Scientist: The target is a glutaredoxin-like protein from a fungus of uncertain classification, and the binder is a nanobody.

Target sequence: MAFRSARHVVTLFTKAGQCSLCDEAKHALLRLRKQVDFELKEVDILERENAEFRRLYQYDIPVIHVNGKPAQKHRVVEEKLYRLLTQS

Starting nanobody: QVQLQESGGGLVQAGGSLRLSCAASRSTSSVDSINWYRQPPGMQRELVATIFGDGRTNYADSVKGRFTISRDRARNTVYLQMNSLKPEDTGVYYCNAFEVGEYGPGWEDYWGQGTQVTVSS

This is the structural model for those sequences.
Amino acid sequence: MAFRSARHVVTLFTKAGQCSLCDEAKHALLRLRKQVDFELKEVDILERENAEFRRLYQYDIPVIHVNGKPAQKHRVVEEKLYRLLTQS
Amino acid sequence: QVQLQESGGGLVQAGGSLRLSCAASRSTSSVDSINWYRQPPGMQRELVATIFGDGRTNYADSVKGRFTISRDRARNTVYLQMNSLKPEDTGVYYCNAFEVGEYGPGWEDYWGQGTQVTVSS
């Protein structure tokens, strides 16, 4: 059993259906996860329970949070996200 | 800080073309993307097209094949070529420069004032 500092949580806000930028962002996060460990959460803003996020982000998705804080939008900028996730 | 100014909007008949320009006050080499948004009458602003720092582009599904974003780095200007225009393309078009935080979470947005595009049937 390993005891580590809490790993980062990366949340990807998307919508189901036609969102090519969302697909690219997810692919980028999956590539990045091969290099640095983090928990990936996906939030579909079209789900009823996510109505507040739909109001906030429906015209800016994909949106990326790191540890609950807004970090990037429109796409994943992998090199900057890698640095953010690996800084001490 | 970067200041952005849009131009090239106007009234055009359906099926026609317009080219929008977004002039930046200085080099945008440090921003992560330059984007075009539009705000249709009575609706929220929506992302239309993006050109990233590495030159890749992306488009909203509603404009793919009809709109092309491009950049002239020497003139610090980004263009949106809009072909096969439809009445649904009517709205105020805004240029946006977007910069992701280098050393922490967060981003910066810089916005132009907008240019009106009206497509009549």
């Amino acid at each position: 059993m390993a005891f580590r500092s809490a790993r980062h949580v990366v949340t990807l806000f998307t919508k189901a259906g036609q969102c090519s930028l969302c697909d690219e962002a997810k692919h980028a996060l999956l590539r990045l996860r091969k290099q640095v460990d983090f928990e990936l959460k996906e939030v579909d803003i079209l789900e009823r329970e996510n109505a507040e996020f739909r109001r906030l982000y429906q015209y800016d998705i994909p949106v990326i949070h790191v540890n609950g804080k807004p970090a990037q939008k429109h796409r994943v900028v992998e090199e900057k996200l890698y640095r953010l996730l690996t800084q001490s | 800080q970067v200041q952005l100014q849009e131009s090239g909007g106007g009234l055009v008949q359906a099926g026609g073309s317009l080219r929008l320009s977004c002039a930046a006050s200085r080099s945008t080499s440090s921003v992560d993307s330059i984007n075009w948004y539009r705000q249709p009458p009575g609706m929220q602003r929506e992302l239309v097209a993006t050109i990233f720092g590495d030159g890749r582009t992306n488009y909203a599904d509603s404009v793919k094949g009809r709109f092309t974003i491009s950049r002239d780095r020497a003139r610090n200007t980004v263009y949106l070529q809009m072909n096969s225009l439809k009445p649904e393309d009517t709205g105020v078009y805004y240029c946006n420069a977007f910069e992701v935080g280098e050393y922490g979470p967060g981003w910066e947005d810089y916005w132009g004032q907008g240019t009106q595009v009206t497509v009549s049937s």

Where is the site?

Colleague: It spans the target's strand around P70 to K73, loop residues including Y59, H74 and R75, and helices bearing L21 and K80. Numbering is sequential along each chain, with no antibody scheme. All structures and binding outcomes here are computed predictions, not measurements. Each step edits the incumbent, the best design so far.

Scientist: What comes of combining D32S, F52W and G101S, one in each CDR loop?

Colleague: Predicted affinity is lower, so the starting design stays. Originally, binder D32 forms a salt bridge with target K80, binder F52 rests against target R75, and binder G101 grazes target K80. The edited nanobody cannot be placed reliably, so no single edit can be blamed.

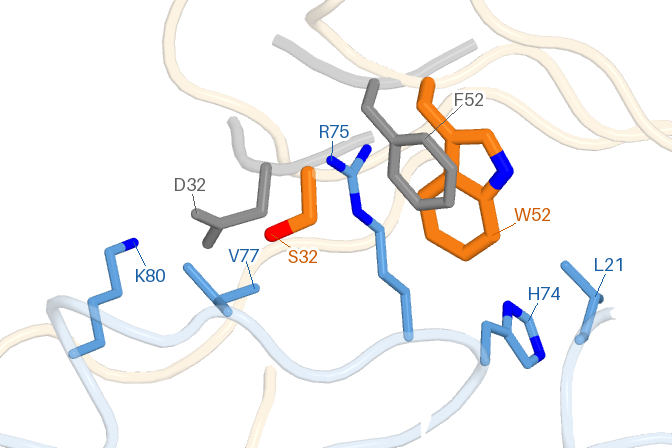
F52W and D32S near target L21, H74, R75 and K80, with old side chains gray, new ones orange and target residues blue. Each close-up shows one of several predicted models, with close polar atoms joined by dashes; some don't hold up in repeat predictions, and the text doesn't count them.

Scientist: And P105G, in CDR3?

Colleague: Predicted affinity is about the same, and the edit is dropped. Proline lies against target K69 and A71, whereas glycine only brushes target P70 and L84. The ring's packing seems to contribute little.

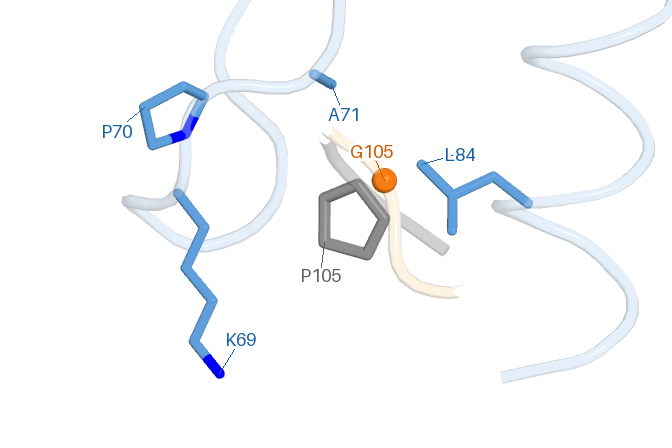
P105G beside target K69, P70, A71 and L84.

Scientist: What about shortening a CDR3 acid with E102D?

Colleague: The model finds binding about equally likely, so the incumbent stands. Glutamate pairs with target K80 and R83, aspartate only with K80. The bridge to R83 appears dispensable.

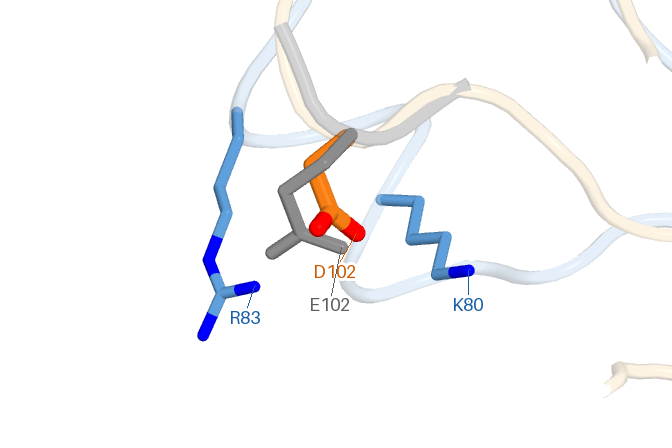
E102D with target K80 and R83.

Scientist: How does N35H, in CDR1, fare?

Colleague: Predicted affinity is much higher, and this becomes the incumbent. Asparagine hardly reaches target H74, but histidine packs against it, plausibly because its ring offers a broader surface. Nearby, binder F52 gains contact with target L21 and H74, and binder R56 hydrogen-bonds to target S20. Binder Y37 loses its hydrogen bond to target H74, and binder L47 its packing there, so the benefit may involve the whole patch resettling.

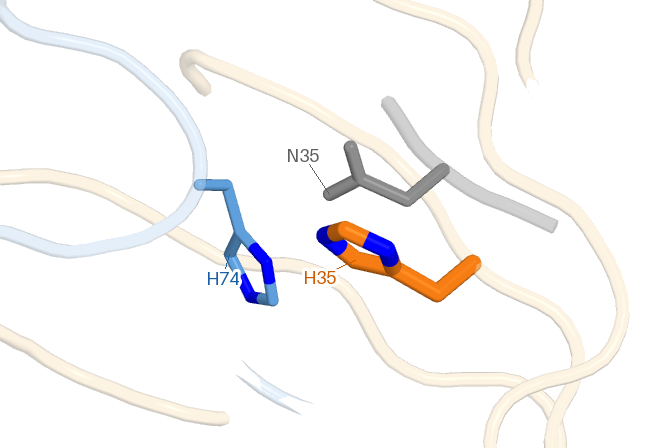
N35H next to target H74.

Scientist: Suppose that position then takes H35Q?

Colleague: That is predicted to destabilize the complex greatly, so histidine stays. Glutamine only skims target H74, and binder R56 loses its bond to target S20. Both amides fall short, suggesting that the ring matters more than polarity alone.

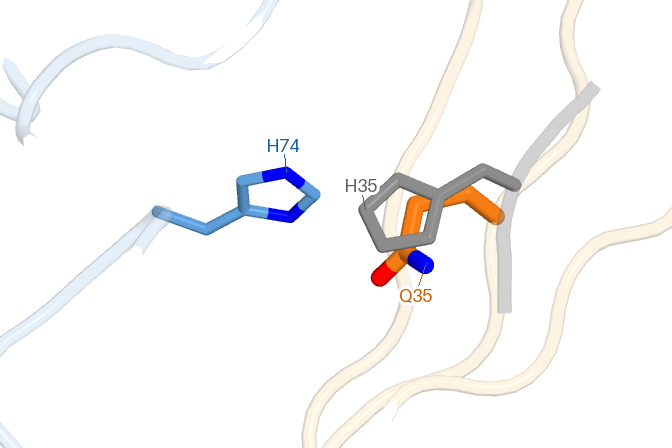
H35Q next to target H74.

Scientist: What does N58S do in CDR2?

Colleague: It lowers predicted affinity and is discarded. Asparagine sits against target L21, while serine is probably too short to cover that hydrophobic side chain.

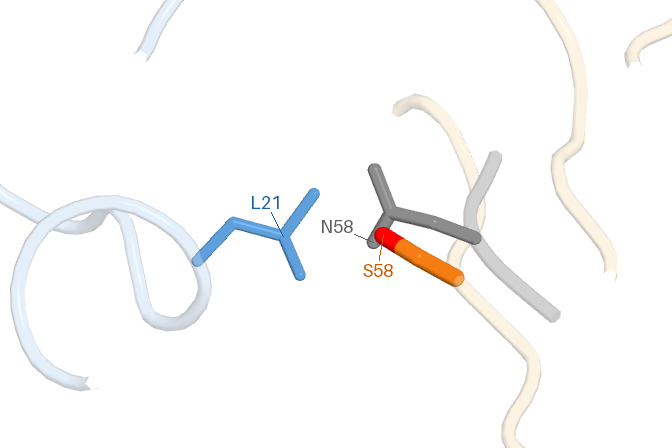
N58S beside target L21.

Scientist: And V100I, in CDR3?

Colleague: Predicted stability is essentially unchanged, and valine remains. Both residues nestle against target Q72, V77 and K80 and keep a backbone hydrogen bond to K80. The extra carbon fits without evident benefit.

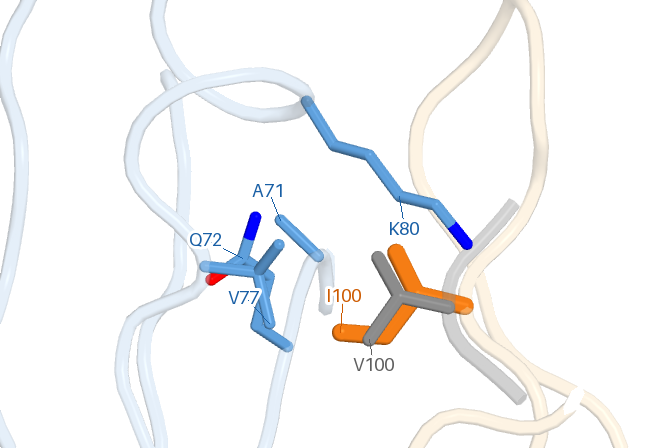
V100I among target A71, Q72, V77 and K80.

Scientist: The next step joins R56G in CDR2 with G101P and E102D. What happens?

Colleague: Predicted affinity holds about level, so none is kept. Glycine gives up the arginine's hydrogen bond to target S20 and salt bridge to target E24, but also removes a positive charge near target R75. Proline, like the glycine it replaces, grazes target K80. Aspartate bridges target K80 and R83, where this incumbent's glutamate bridges only R83. Losses and gains may cancel.

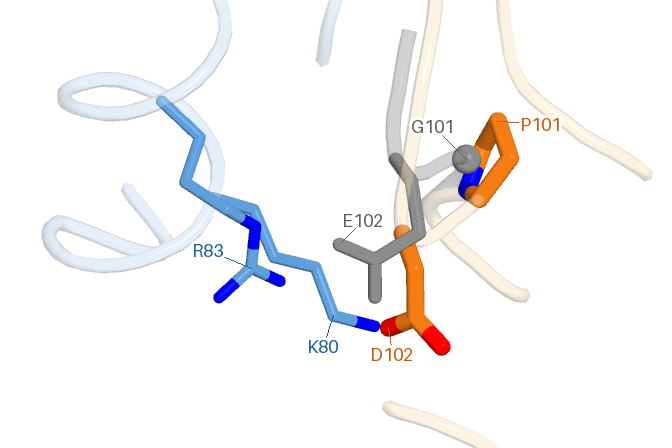
E102D and G101P near target K80 and R83.

Scientist: How about F52V, in CDR2?

Colleague: By the model, that design is far less likely to bind, so phenylalanine stays. Its ring lies against target L21, H74 and R75, and with valine no dependable arrangement emerges. A small branched side chain presumably cannot span that patch.

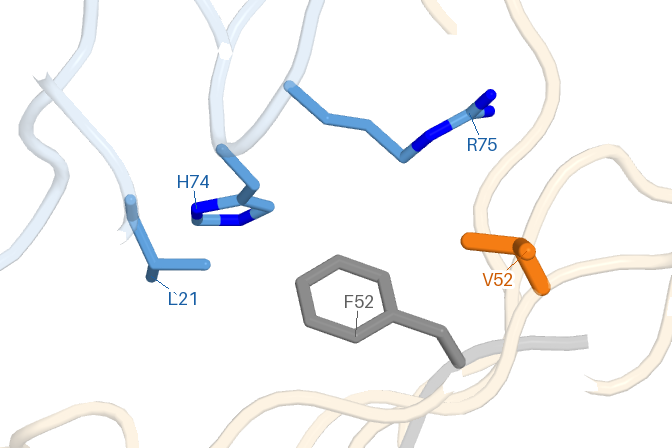
F52V with target L21, H74 and R75.

Scientist: And E102D alone, now that the binder has H35?

Colleague: Again predicted affinity hardly moves, and glutamate is retained. Aspartate shifts the salt bridge from target R83 to K80 and adds a backbone hydrogen bond to R83, apparently an even trade.

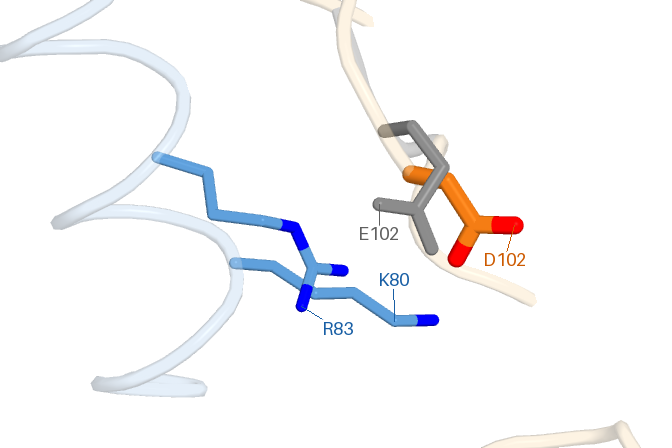
E102D beside target K80 and R83.

Scientist: What follows from D54G in CDR2, with G101A and G106E in CDR3?

Colleague: Predicted affinity is much lower, and the incumbent holds. Binder D54 loses its salt bridge to target R75. Binder position 101 still just brushes target K80, as 106 does target P70 and A71. The lost charge pair could be responsible, as could replacing flexible glycines in CDR3, but this step cannot separate them.

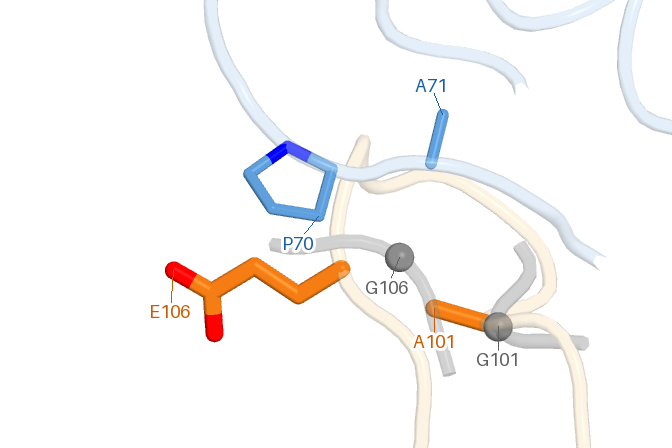
G106E and G101A with target P70 and A71.

Scientist: Back at binder position 105, what about P105Q?

Colleague: It is predicted to stabilize the complex and joins H35 in the incumbent. Proline by now only skims target P70 and A71. Glutamine hydrogen-bonds to the backbone of target K69 and P70 and leans on target L84, although binder E102 loses its bridge to target R83. Since glycine made no difference earlier, the gain likely comes from the amide's reach and bonding, beyond simply removing proline.

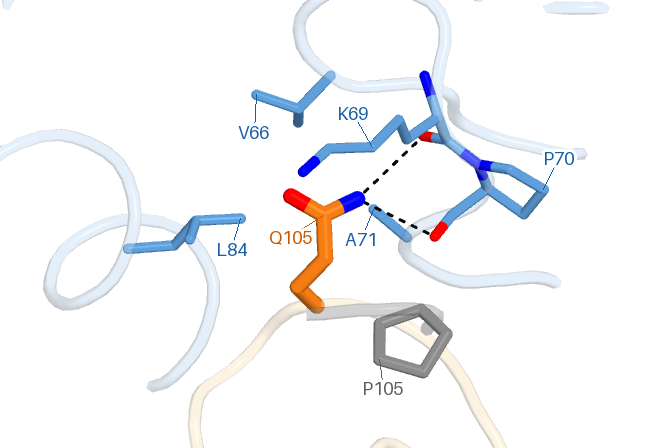
P105Q near target K69, P70 and L84, with the old binder overlaid on the new pose.

Scientist: What does D32S do by itself?

Colleague: Predicted affinity falls sharply, so aspartate stays. The contacts explain this poorly: here aspartate only grazes target V77 and K80, and serine has no consistent partner. Longer-range attraction to this positively charged surface is one possible reason.

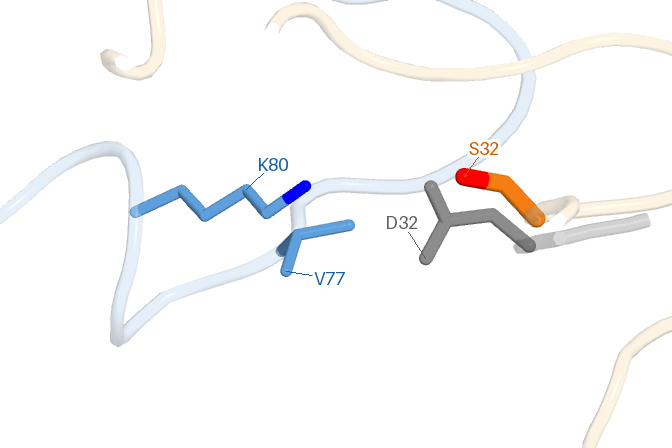
D32S near target V77 and K80.

Scientist: And V100M?

Colleague: The model makes binding far less likely, and the edit is rejected. Methionine still meets target Q72, V77 and K80, but the backbone hydrogen bond to K80 disappears, as does binder Q105's bond to target P70. Valine and isoleucine branch close to the backbone, which may hold the loop in a shape that methionine does not.

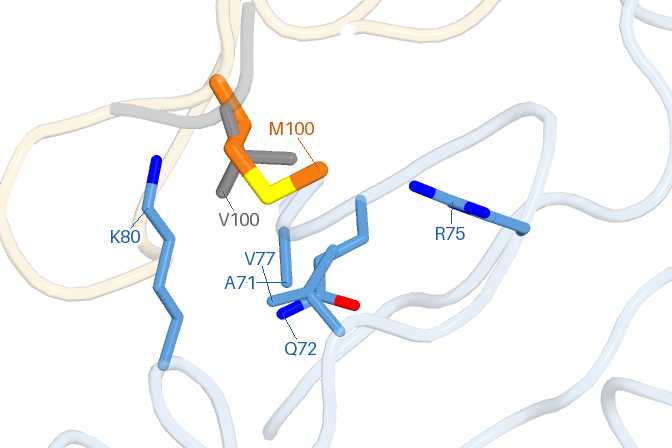
V100M among target Q72, V77 and K80.

Scientist: How do R56L, V100Y and G106F do together?

Colleague: They are predicted to destabilize the complex severely, and none carries forward. Leucine forfeits the arginine's polar links to target S20 and E24. Tyrosine swaps the backbone bond to target K80 for a bond to target K73's backbone. Binder G106, now bonded backbone to backbone with target P70 and A71, loses that pairing as phenylalanine, and binder Q105 loses its hydrogen bonds too. Added bulk may pry CDR3 off the strand, though individual shares are unclear.

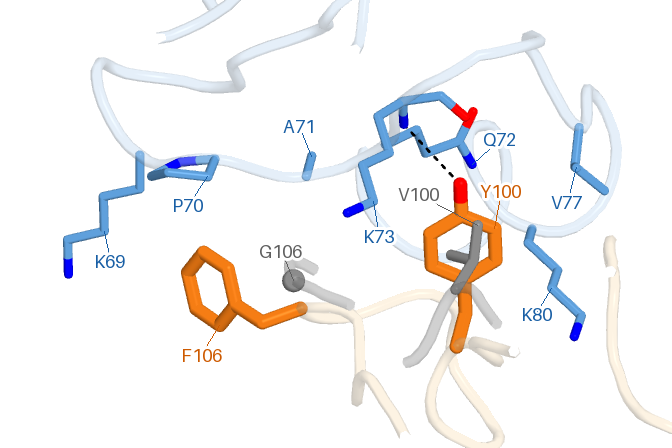
V100Y and G106F along target P70, A71, K73 and K80.

Scientist: What about H35Q, N58R and G106W?

Colleague: Predicted affinity is far lower, leaving the incumbent in place. Beforehand, binder H35 contacts target H74, binder N58 meets target L21, and binder G106 pairs with the target strand. Afterwards, the placement is too uncertain to read contacts. H35Q was costly alone and might suffice, so the other two cannot be judged.

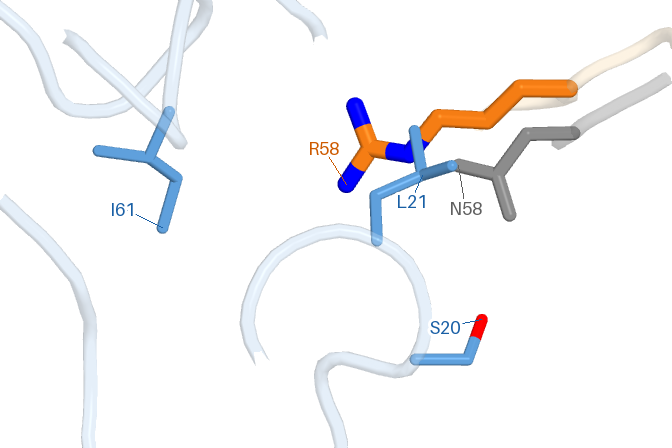
N58R near target S20, L21 and I61.

Scientist: And S30G in CDR1, with F98H and Y103F in CDR3?

Colleague: This design is more likely to bind, by the model, and becomes the incumbent. Binder position 30 has no lasting contact either way. Histidine at 98 rests on target K73 and H74, as phenylalanine did. At binder 103, losing the hydroxyl leaves a light touch on target L84 and adds one on K80. These small changes do not explain the gain, which belongs to the trio together.

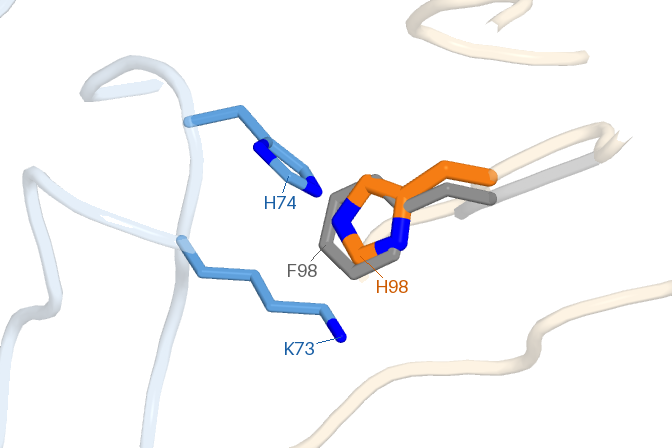
F98H against target K73 and H74.

Scientist: How does V100Y fare on its own?

Colleague: Predicted affinity is much lower, so valine remains. Tyrosine still meets target Q72, V77 and K80 and even hydrogen-bonds to the backbone of target K73 and R75. Like methionine, however, it loses the backbone bond to target K80 that valine and isoleucine keep. The loop's shape seems to count for more than the added bonds.

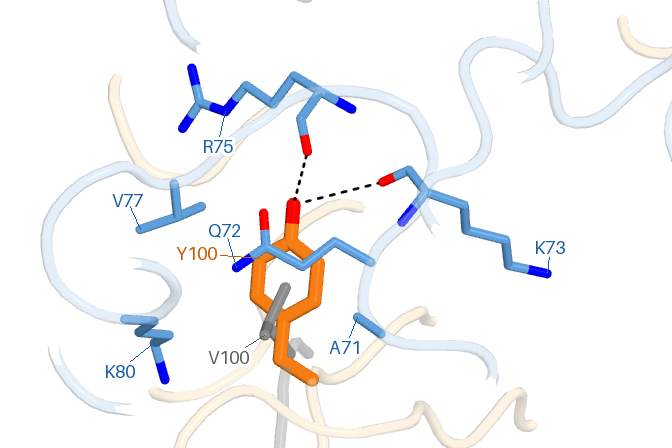
V100Y among target Q72, K73, R75, V77 and K80.

Scientist: What does G53S do in CDR2?

Colleague: Predicted affinity is about unchanged, and glycine stays. Neither residue engages the target consistently, so the added hydroxyl seems to have no partner there.

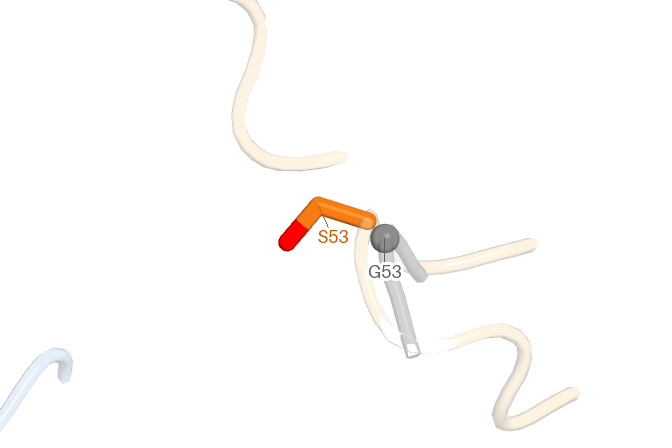
G53S, with no target residue close enough to be drawn.

Scientist: Which design is best overall?

Colleague: The one carrying S30G, N35H, F98H, Y103F and P105Q. Its predicted affinity is far higher than the starting nanobody's, and its interface is modelled with confidence.

Final nanobody: QVQLQESGGGLVQAGGSLRLSCAASRSTSGVDSIHWYRQPPGMQRELVATIFGDGRTNYADSVKGRFTISRDRARNTVYLQMNSLKPEDTGVYYCNAHEVGEFGQGWEDYWGQGTQVTVSS

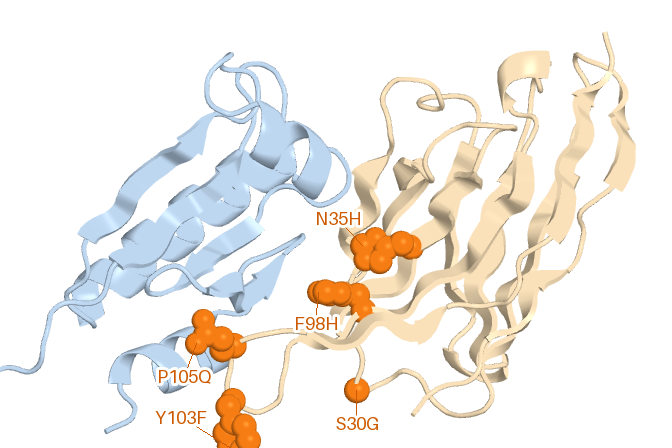
The whole final complex, with the target pale blue, the binder pale orange and side chains that differ from the start as orange spheres.

Scientist: So what does this target want from a binder?

Colleague: The predictions favor rings around target H74: histidine at binder 35 and phenylalanine at 52, with binder N58 covering target L21 nearby. In CDR3, they favor valine or isoleucine at 100, glutamine at 105 to reach the target's backbone, and probably glycine at 106, though its replacements come only in combinations. Acids face the basic surface: binder D32 pairs with target K80, binder D54 with target R75 and binder D109 with target K73, with only D32 tested alone. Either acid serves at binder 102, while binder G30, H98 and F103 are supported only as a set. The predictions argue against amides at binder 35, valine at 52, serine at 32 or 58, and long or aromatic side chains at 100.